# Interface swaps in an antibody Fv designed against a Paramuricea clavata protein

The target was malignant fibrous histiocytoma-amplified sequence 1 homolog isoform X2 from Paramuricea clavata.

Target sequence, possibly a single domain: MDNHLLKLAQNIPGDWKELAKFLGISDSKIKEIRLNNLTDVVWQAYMMLKHWWTSRHQAAQSWREELRKALCEIDRQDLAQDFTGDVLQTDT

Starting Fv, with heavy (HC) and light (LC) chains each numbered sequentially: VH: QVQLQESGPGLVAPSQSLSITCTVSGFSLTSYDMNWVRQPPGKGLEWLGMILSDGLTLYNSALKSRLSISKDNSKSQVFLKMNSLHTDDTARYYCARFDSNPGNYWGQGTTLTVSS VL: DIVLTQSPASLSASVGETVTITCRASGNIYIILAWYQQKQGKSPQLLVYYASFLADGVPSRFSGSGSGTQYSLKINSLQPEDFGSYYCQHTDSNSITFGGGTKLEIK

Predicted structure:
């Protein structure tokens, strides 16, 4: 999973804050992530995605639909394809 | 299509100031952070600083007292200014955007020679 | 604060050989490491980001690895176009650092 989240982060550097809002991440957490990683917007996006992943419940199929819907809200449904296939192997 | 191009004076005397312009196209400076990097002849890369999409600036601490980075979002231009030039500041100066696959983008660089 | 030490500083190799270039960090950099290739007279080009991800269009004979303080770039079956300089890069919370570079020359 971490490799997939990092690859997604690489494709949303300008959109990650908006995506975070549709994933239910608080404005205070978004600000914290940015301030801790000012030089690296891709790492900001990645830390946001990791926070979302680790703070959600264990229903694996619902995470695909959550992410797909959030990507659609930021007009990036094209990025959901990496998450619609087989069960992902995590490297946590 | 993303493009970055640096332009500068080429040759400058010691103790003078440098001003280099990076002109960008294919993206908005309000959405992406921009970096300056230099490379002395035959030597490695040195990060100088960056300007974030919201206008916040960060600098290489060793050079901070002599550097100023600014931008004009409406003209799609980023500016590097450096004061009190030395011959050691002779280098190729690049602007770059370090933030996406495939989009780690560099300009061609512009050469600055500092010579009396 | 992070210092990146590349080794070797220069390396001679023949077409078809496999080479490995290393980058050592003065502290844990948590896979936040990129590799760049620079051919003479050209701008740097991204090869690898976050230690092991190939940038788009980079041939699969390139691979990155490492964690903590030790990172490597491996080039299998060298081609004529692979000769040039290689740099590692790290980003921390408020600065960006490059390694000193490795010059890869044809033998």
């Amino acid at each position: 999973m971490d490799n997939h989240l990092l690859k997604l982060a690489q494709n949303i550097p300008g959109d990650w804050k908006e995506l975070a809002k549709f994933l239910g991440i608080s404005d205070s957490k978004i600000k914290e992530i940015r301030l801790n990683n000012l030089t690296d917007v891709v790492w900001q996006a990645y830390m946001m995605l990791k926070h979302w992943w680790t703070s959600r419940h264990q229903a694996a199929q619902s995470w695909r639909e959550e992410l797909r819907k959030a990507l659609c809200e930021i007009d990036r449904q094209d990025l959901a394809q990496d998450f619609t296939g087989d069960v992902l192997q995590t490297d946590t | 299509q993303v493009q970055l191009q640096e332009s500068g004076p080429g040759l400058v005397a010691p103790s003078q100031s440098l001003s280099i312009t990076c002109t960008v196209s294919g993206f908005s400076l309000t959405s992406y952070d921009m970096n300056w990097v230099r490379q002395p002849p035959g030597k490695g890369l040195e990060w100088l600083g960056m300007i974030l999409s919201d206008g916040l600036t960060l600098y290489n601490s060793a050079l901070k007292s002599r550097l100023s980075i600014s931008k004009d979002n409406s003209k799609s231009q980023v500016f590097l200014k450096m004061n009190s030039l030395h011959t050691d500041d002779t280098a190729r100066y690049y602007c770059a955007r370090f933030d996406s696959n495939p989009g780690n983008y560099w300009g061609q660089g512009t050469t600055l020679t500092v010579s009396s | 604060d992070i210092v990146l030490t590349q080794s070797p500083a220069s390396l001679s190799a023949s077409v078809g050989e496999t080479v490995t270039i290393t980058c050592r960090a003065s502290g844990n950099i948590y896979i936040i490491l990129a590799w760049y290739q620079q051919k003479q007279g050209k701008s740097p080009q991204l090869l690898v980001y976050y230690a092991s991800f190939l940038a788009d269009g980079v041939p699969s004979r390139f691979s990155g690895s490492g964690s903590g303080t030790q990172y490597s770039l491996k080039i299998n079956s060298l081609q004529p176009e692979d000769f040039g300089s290689y740099y590692c890069q790290h980003t921390d919370s408020n600065s960006i650092t490059f390694g000193g570079g490795t010059k890869l020359e044809i033998k």

All structures and binding outcomes below were predicted by computation, and none was measured.

## The heavy chain at target Arg34

The first variant, HC Asp54His, was expected to hurt binding severely. In the starting design, this CDR-H2 aspartate formed a salt bridge with target Arg34. Histidine carries no negative charge, so losing that pairing was a plausible cause, although the variant could not be placed reliably on the target. The starting design remained the template, the best design so far and the basis for the next swap.

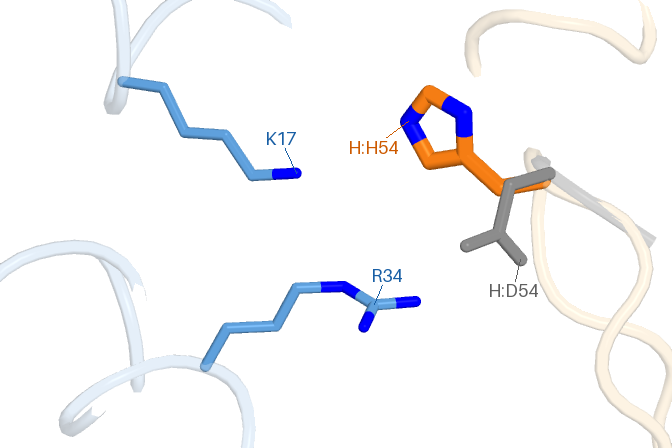
HC Asp54His is overlaid on the earlier pose near target Lys17 and Arg34, with the old side chain gray, the new one orange and target residues blue. Each close-up shows one of several predicted models, with close polar atoms joined by dashes; the text follows the consensus of the predictions, so the two can differ.

## CDR-L3 and the loop around target Thr39

LC Asn94Phe was expected to leave binding about the same. The asparagine had only grazed target Thr39, whereas the phenylalanine rested against target Leu38, and LC Ser93 gained a hydrogen bond to the backbone of target Asn36. The added contacts brought no evident benefit, and the swap was not kept.

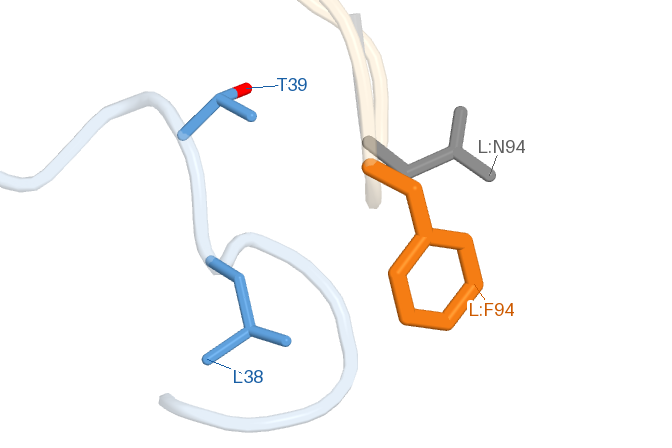
LC Asn94Phe is shown with target Leu38 and Thr39.

The next swap, LC Thr91Asn, was expected to help. Threonine had lain against target Asp40 and hydrogen-bonded to it. Asparagine stayed against Asp40 but bonded to the backbone of target Thr39, suggesting that its longer amide side chain suited the exposed main chain of this loop. Although HC Asp99 lost its contact with target Pro13, the variant became the template.

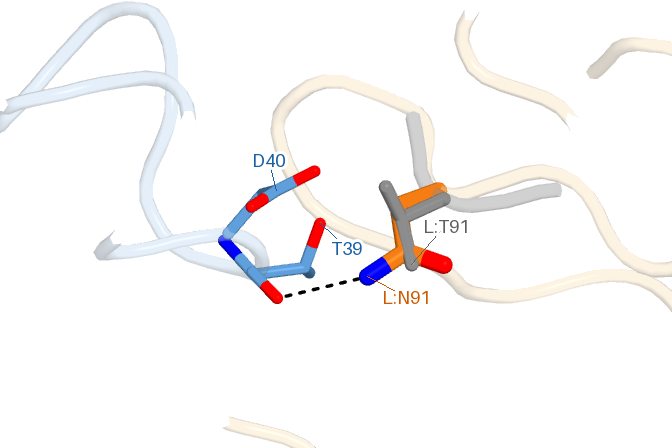
LC Thr91Asn appears beside target Thr39 and Asp40.

For LC Ser95Asn, no appreciable change in binding was predicted. Both small polar residues made only glancing contact with target Thr39, consistent with a position at the margin of the interface. The template kept its serine.

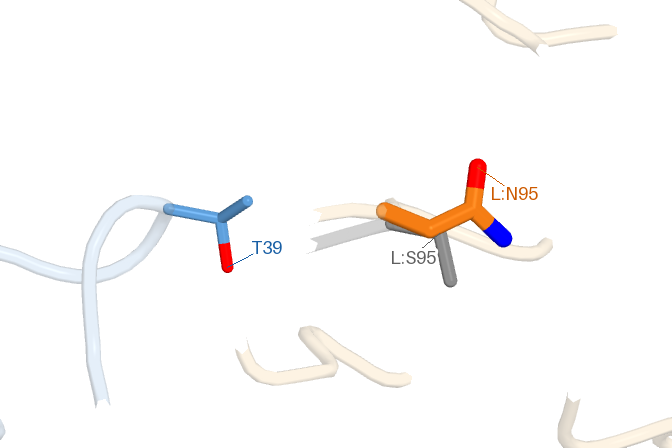
LC Ser95Asn is shown with target Thr39.

LC Asp92Tyr was expected to hurt. The aspartate's backbone had hydrogen-bonded to target Thr39, which the tyrosine scarcely reached. The main-chain bond between LC Ser93 and target Leu38 also disappeared, as did the contact of LC Tyr49 with target Gln10. New hydrogen bonds joined LC Asn91 to target Thr39 and LC Asn94 to target Leu35, and HC Leu52 met target Leu38, but these apparently did not compensate. The bulky ring may have disturbed how the two loops lay together, and the swap was dropped.

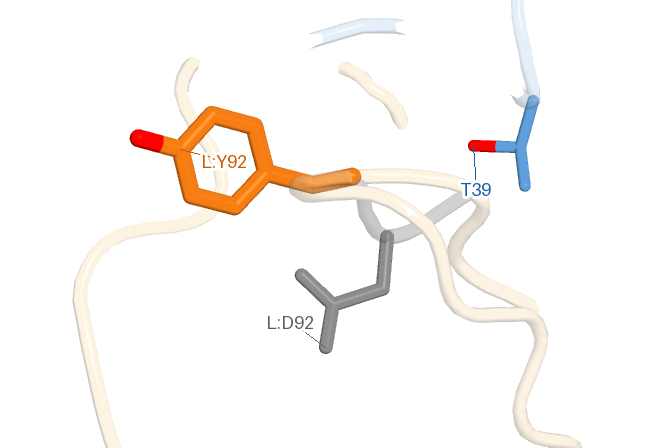
LC Asp92Tyr is drawn next to target Thr39.

## The light chain from target Trp43 to Leu38

A variant carrying LC Ile32Phe was expected to hurt binding. Both side chains at this CDR-L1 position lay against target Trp43, while LC Asn91 traded its bond to the backbone of target Thr39 for another with the same residue. These contacts did not clearly explain the setback, and the template was unchanged.

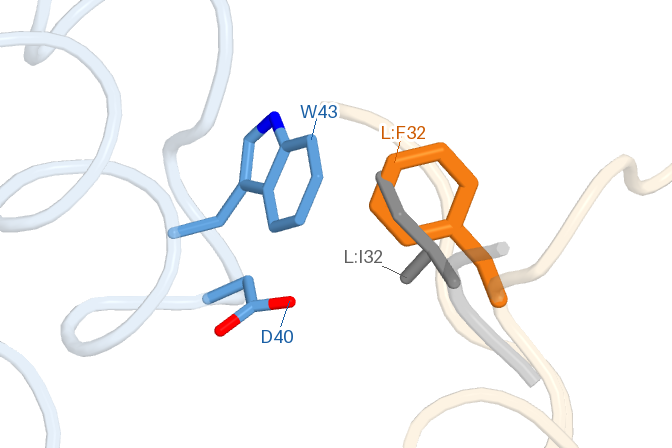
LC Ile32Phe is shown with target Asp40 and Trp43.

At the same position, LC Ile32Gln was expected to help. Glutamine preserved the packing against target Trp43 and added a hydrogen bond to it. Neither the isoleucine nor the phenylalanine side chain could supply that bond, so the site probably rewarded packing combined with a polar tip. LC Gln32 joined LC Asn91 in the template.

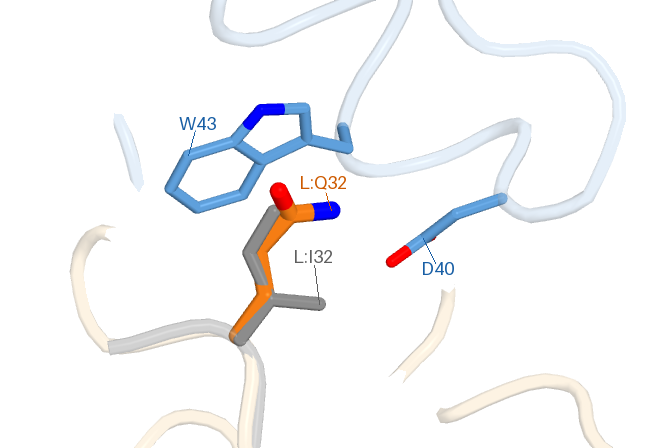
LC Ile32Gln appears with target Asp40 and Trp43.

The neighbouring swap, LC Ile31Arg, was expected to hurt considerably. Isoleucine had rested on target Trp43, but arginine left the ring and merely brushed target Asn3. LC Gln32 also lost its hydrogen bond to that tryptophan, while HC Asn101 gained contact with target Gln10. A long, charged side chain seemed a poor substitute for compact hydrophobic cover of the indole, and isoleucine was retained.

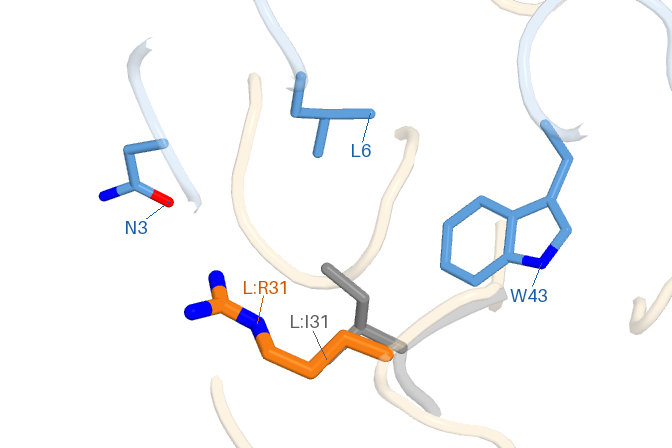
LC Ile31Arg is shown with target Asn3, Leu6 and Trp43.

Back in CDR-L3, LC Ser93Gly was expected to hurt. Serine had packed against target Asn36 and shared a main-chain hydrogen bond with target Leu38. Glycine kept that bond and added one to the backbone of target Thr39, but gave up the packing. That loss, or the greater flexibility of glycine, may have outweighed the gain, and the swap was discarded.

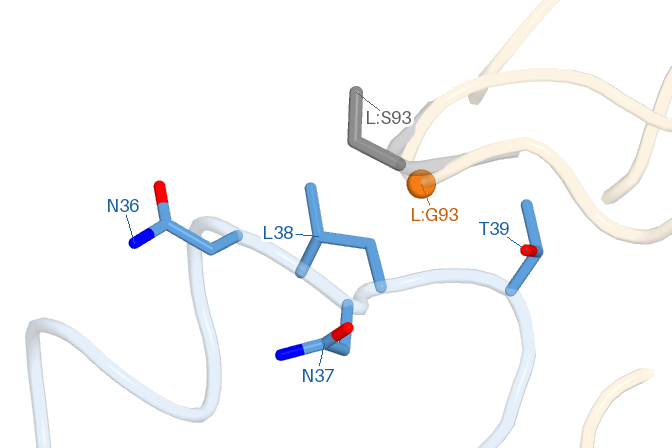
LC Ser93Gly is drawn with target Asn36, Asn37, Leu38 and Thr39.

## CDR-L2 and CDR-H3 around target Val42

LC Tyr50Phe was expected to hurt binding badly. The CDR-L2 tyrosine had nestled among target Leu6, Asp40, Val42 and Trp43 and hydrogen-bonded to Asp40. Phenylalanine, which lacks only the hydroxyl, kept the hydrophobic partners but lost the aspartate. Target Trp43 also lost its packing with LC Ile31 and its bond with LC Gln32.

A new bond from LC Gln32 to target Asp40 did not rescue the variant, nor did contacts of HC Leu52 with target Leu38 and LC Phe53 with target Asn3. The hydroxyl appeared to anchor this region, and the template kept its tyrosine.

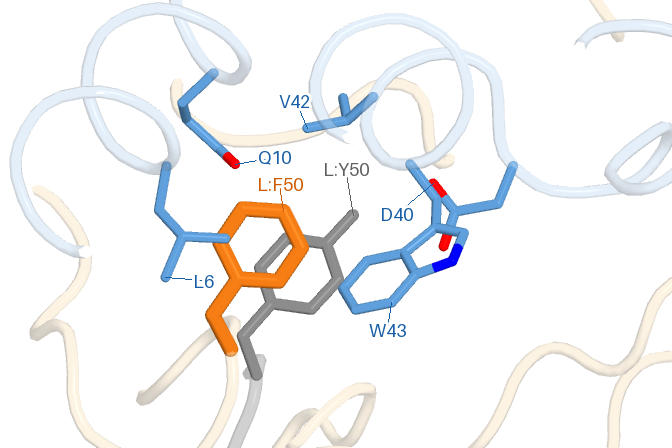
LC Tyr50Phe is shown among target Leu6, Gln10, Asp40, Val42 and Trp43.

In CDR-H3, HC Asn101Gly was expected to make little difference. Asparagine had only skimmed target Gln10 and Asn11, and glycine made no lasting contact, so the side chain probably contributed little. The swap was not carried forward.

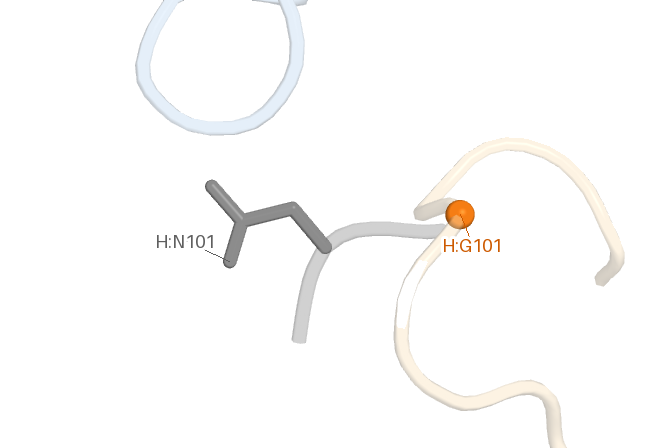
HC Asn101Gly is shown with the old binder overlaid on the new pose and no target residue close enough to draw.

With LC Tyr50Thr, the expected harm to binding was large. No dependable model of the complex emerged, leaving the new contacts unknown. Threonine has a hydroxyl, but was probably too short to reach target Asp40 or to fill the space that the ring had occupied. The template stayed as it was.

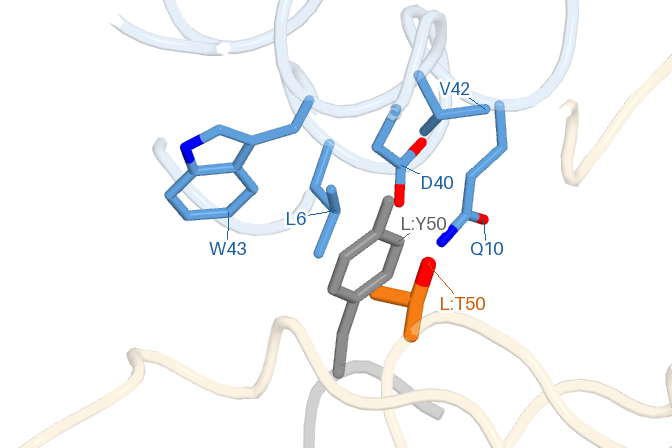
LC Tyr50Thr appears with target Leu6, Gln10, Asp40, Val42 and Trp43.

LC Tyr50Arg was also expected to hurt severely, and its position on the target was likewise uncertain. Arginine could in principle pair with target Asp40, but its charge might sit poorly among the hydrophobic neighbours. Together, the replacements suggested that this site needed both the ring and the hydroxyl of tyrosine, which was retained.

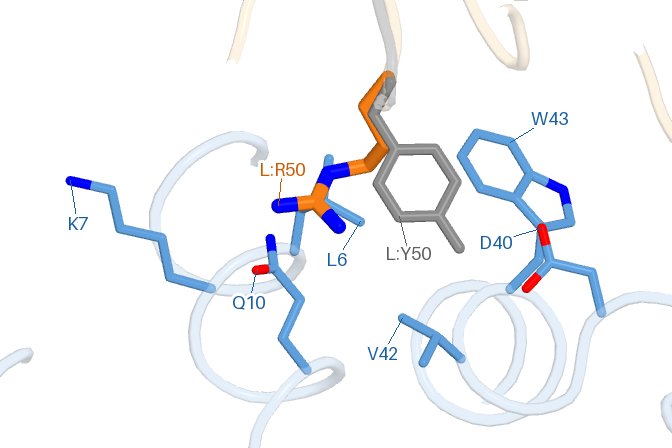
LC Tyr50Arg is overlaid on the earlier pose with target Leu6, Lys7, Gln10, Asp40, Val42 and Trp43.

HC Met34Val, Asp99Trp and Ser100Gly, made together, were expected to help. HC position 34, in CDR-H1, had no persistent target contact before or after. HC Asp99 had none in the template either, and tryptophan only grazed target Asp40 and Val42. HC Ser100 had lightly touched target Gln10 and Val42, whereas glycine formed main-chain hydrogen bonds with target Val41 and Val42.

HC Pro102 also settled against target Pro13 and Val42, and LC Gln32 gained a bond to target Asp40, while LC Asn91 lost its bond to the backbone of target Thr39. CDR-H3 may have adopted a closer-fitting shape, but no single swap could be credited. All three entered the template.

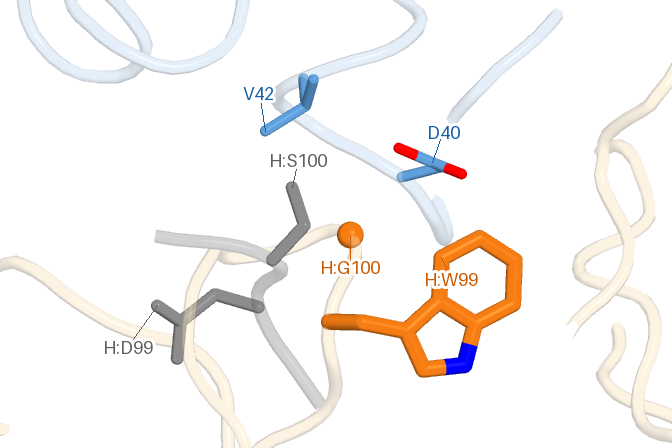
HC Ser100Gly and Asp99Trp are shown with target Asp40 and Val42, with the old binder overlaid on the new pose.

On that background, HC Trp99Thr was expected to hurt. Threonine made only faint contact with target Val41 and Val42, much as tryptophan had with Asp40 and Val42. However, HC Gly100 lost its main-chain bonds to those valines, and HC Pro102 left target Pro13. Gains between HC Leu52 and target Leu38, LC Tyr49 and target Gln10, and LC Asn91 and the backbone of target Thr39 did not appear to offset this. Glycine at HC 100 thus seemed insufficient alone, with the tryptophan probably supporting the loop's shape. HC Trp99 stayed.

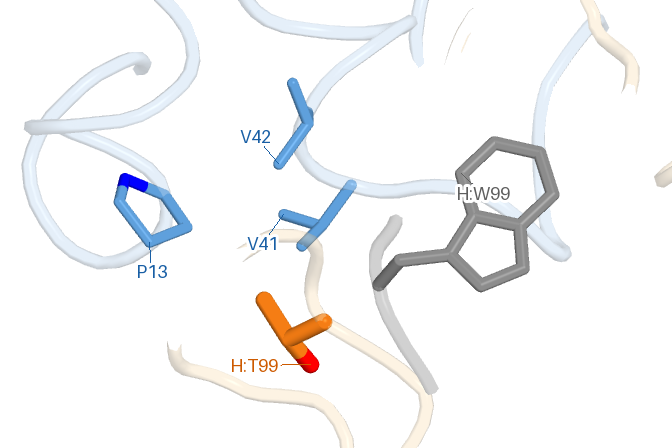
HC Trp99Thr is shown with target Pro13, Val41 and Val42, with the old binder overlaid on the new pose.

## The whole interface

The best design carried LC Ile32Gln and Thr91Asn together with HC Met34Val, Asp99Trp and Ser100Gly. It was predicted to bind far better than the starting Fv, and its interface was modelled with confidence.

Final sequences: VH: QVQLQESGPGLVAPSQSLSITCTVSGFSLTSYDVNWVRQPPGKGLEWLGMILSDGLTLYNSALKSRLSISKDNSKSQVFLKMNSLHTDDTARYYCARFWGNPGNYWGQGTTLTVSS VL: DIVLTQSPASLSASVGETVTITCRASGNIYIQLAWYQQKQGKSPQLLVYYASFLADGVPSRFSGSGSGTQYSLKINSLQPEDFGSYYCQHNDSNSITFGGGTKLEIK

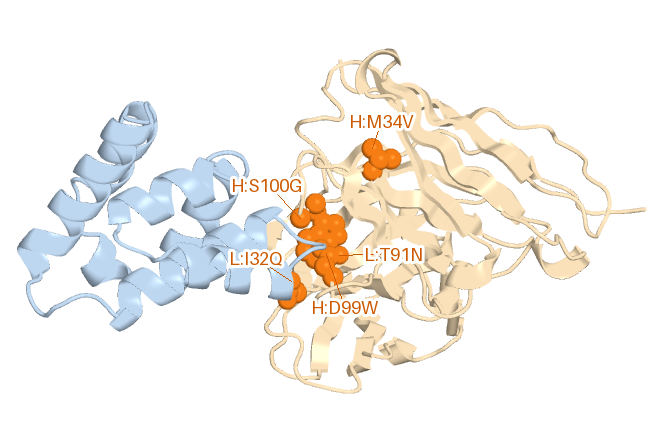
The final complex is shown with the target pale blue, the binder pale orange and the side chains that differ from the start as orange spheres.

The predictions favored a binder that surrounded target Asp40 and Trp43 with both packing and hydrogen bonds. That meant tyrosine at LC 50, hydrophobic isoleucine at LC 31, and the amides of LC Gln32 and Asn91, both bonded to target Asp40 in the final model. They also favored an acidic residue at HC 54 opposite target Arg34. Main-chain bonding extended the interface, through LC Asp92 and Ser93 along target Thr39 and Leu38, and through HC Gly100, next to a bulky Trp99, at target Val41 and Val42.

The predictions argued against removing the ring or hydroxyl at LC 50, the charge at HC 54 or the bulk at HC 99. They also disfavored arginine at LC 31, glycine at LC 93 and the aromatic rings tried at LC 32 and 92. The swaps at LC 94, LC 95 and HC 101 were tolerated but offered no expected gain.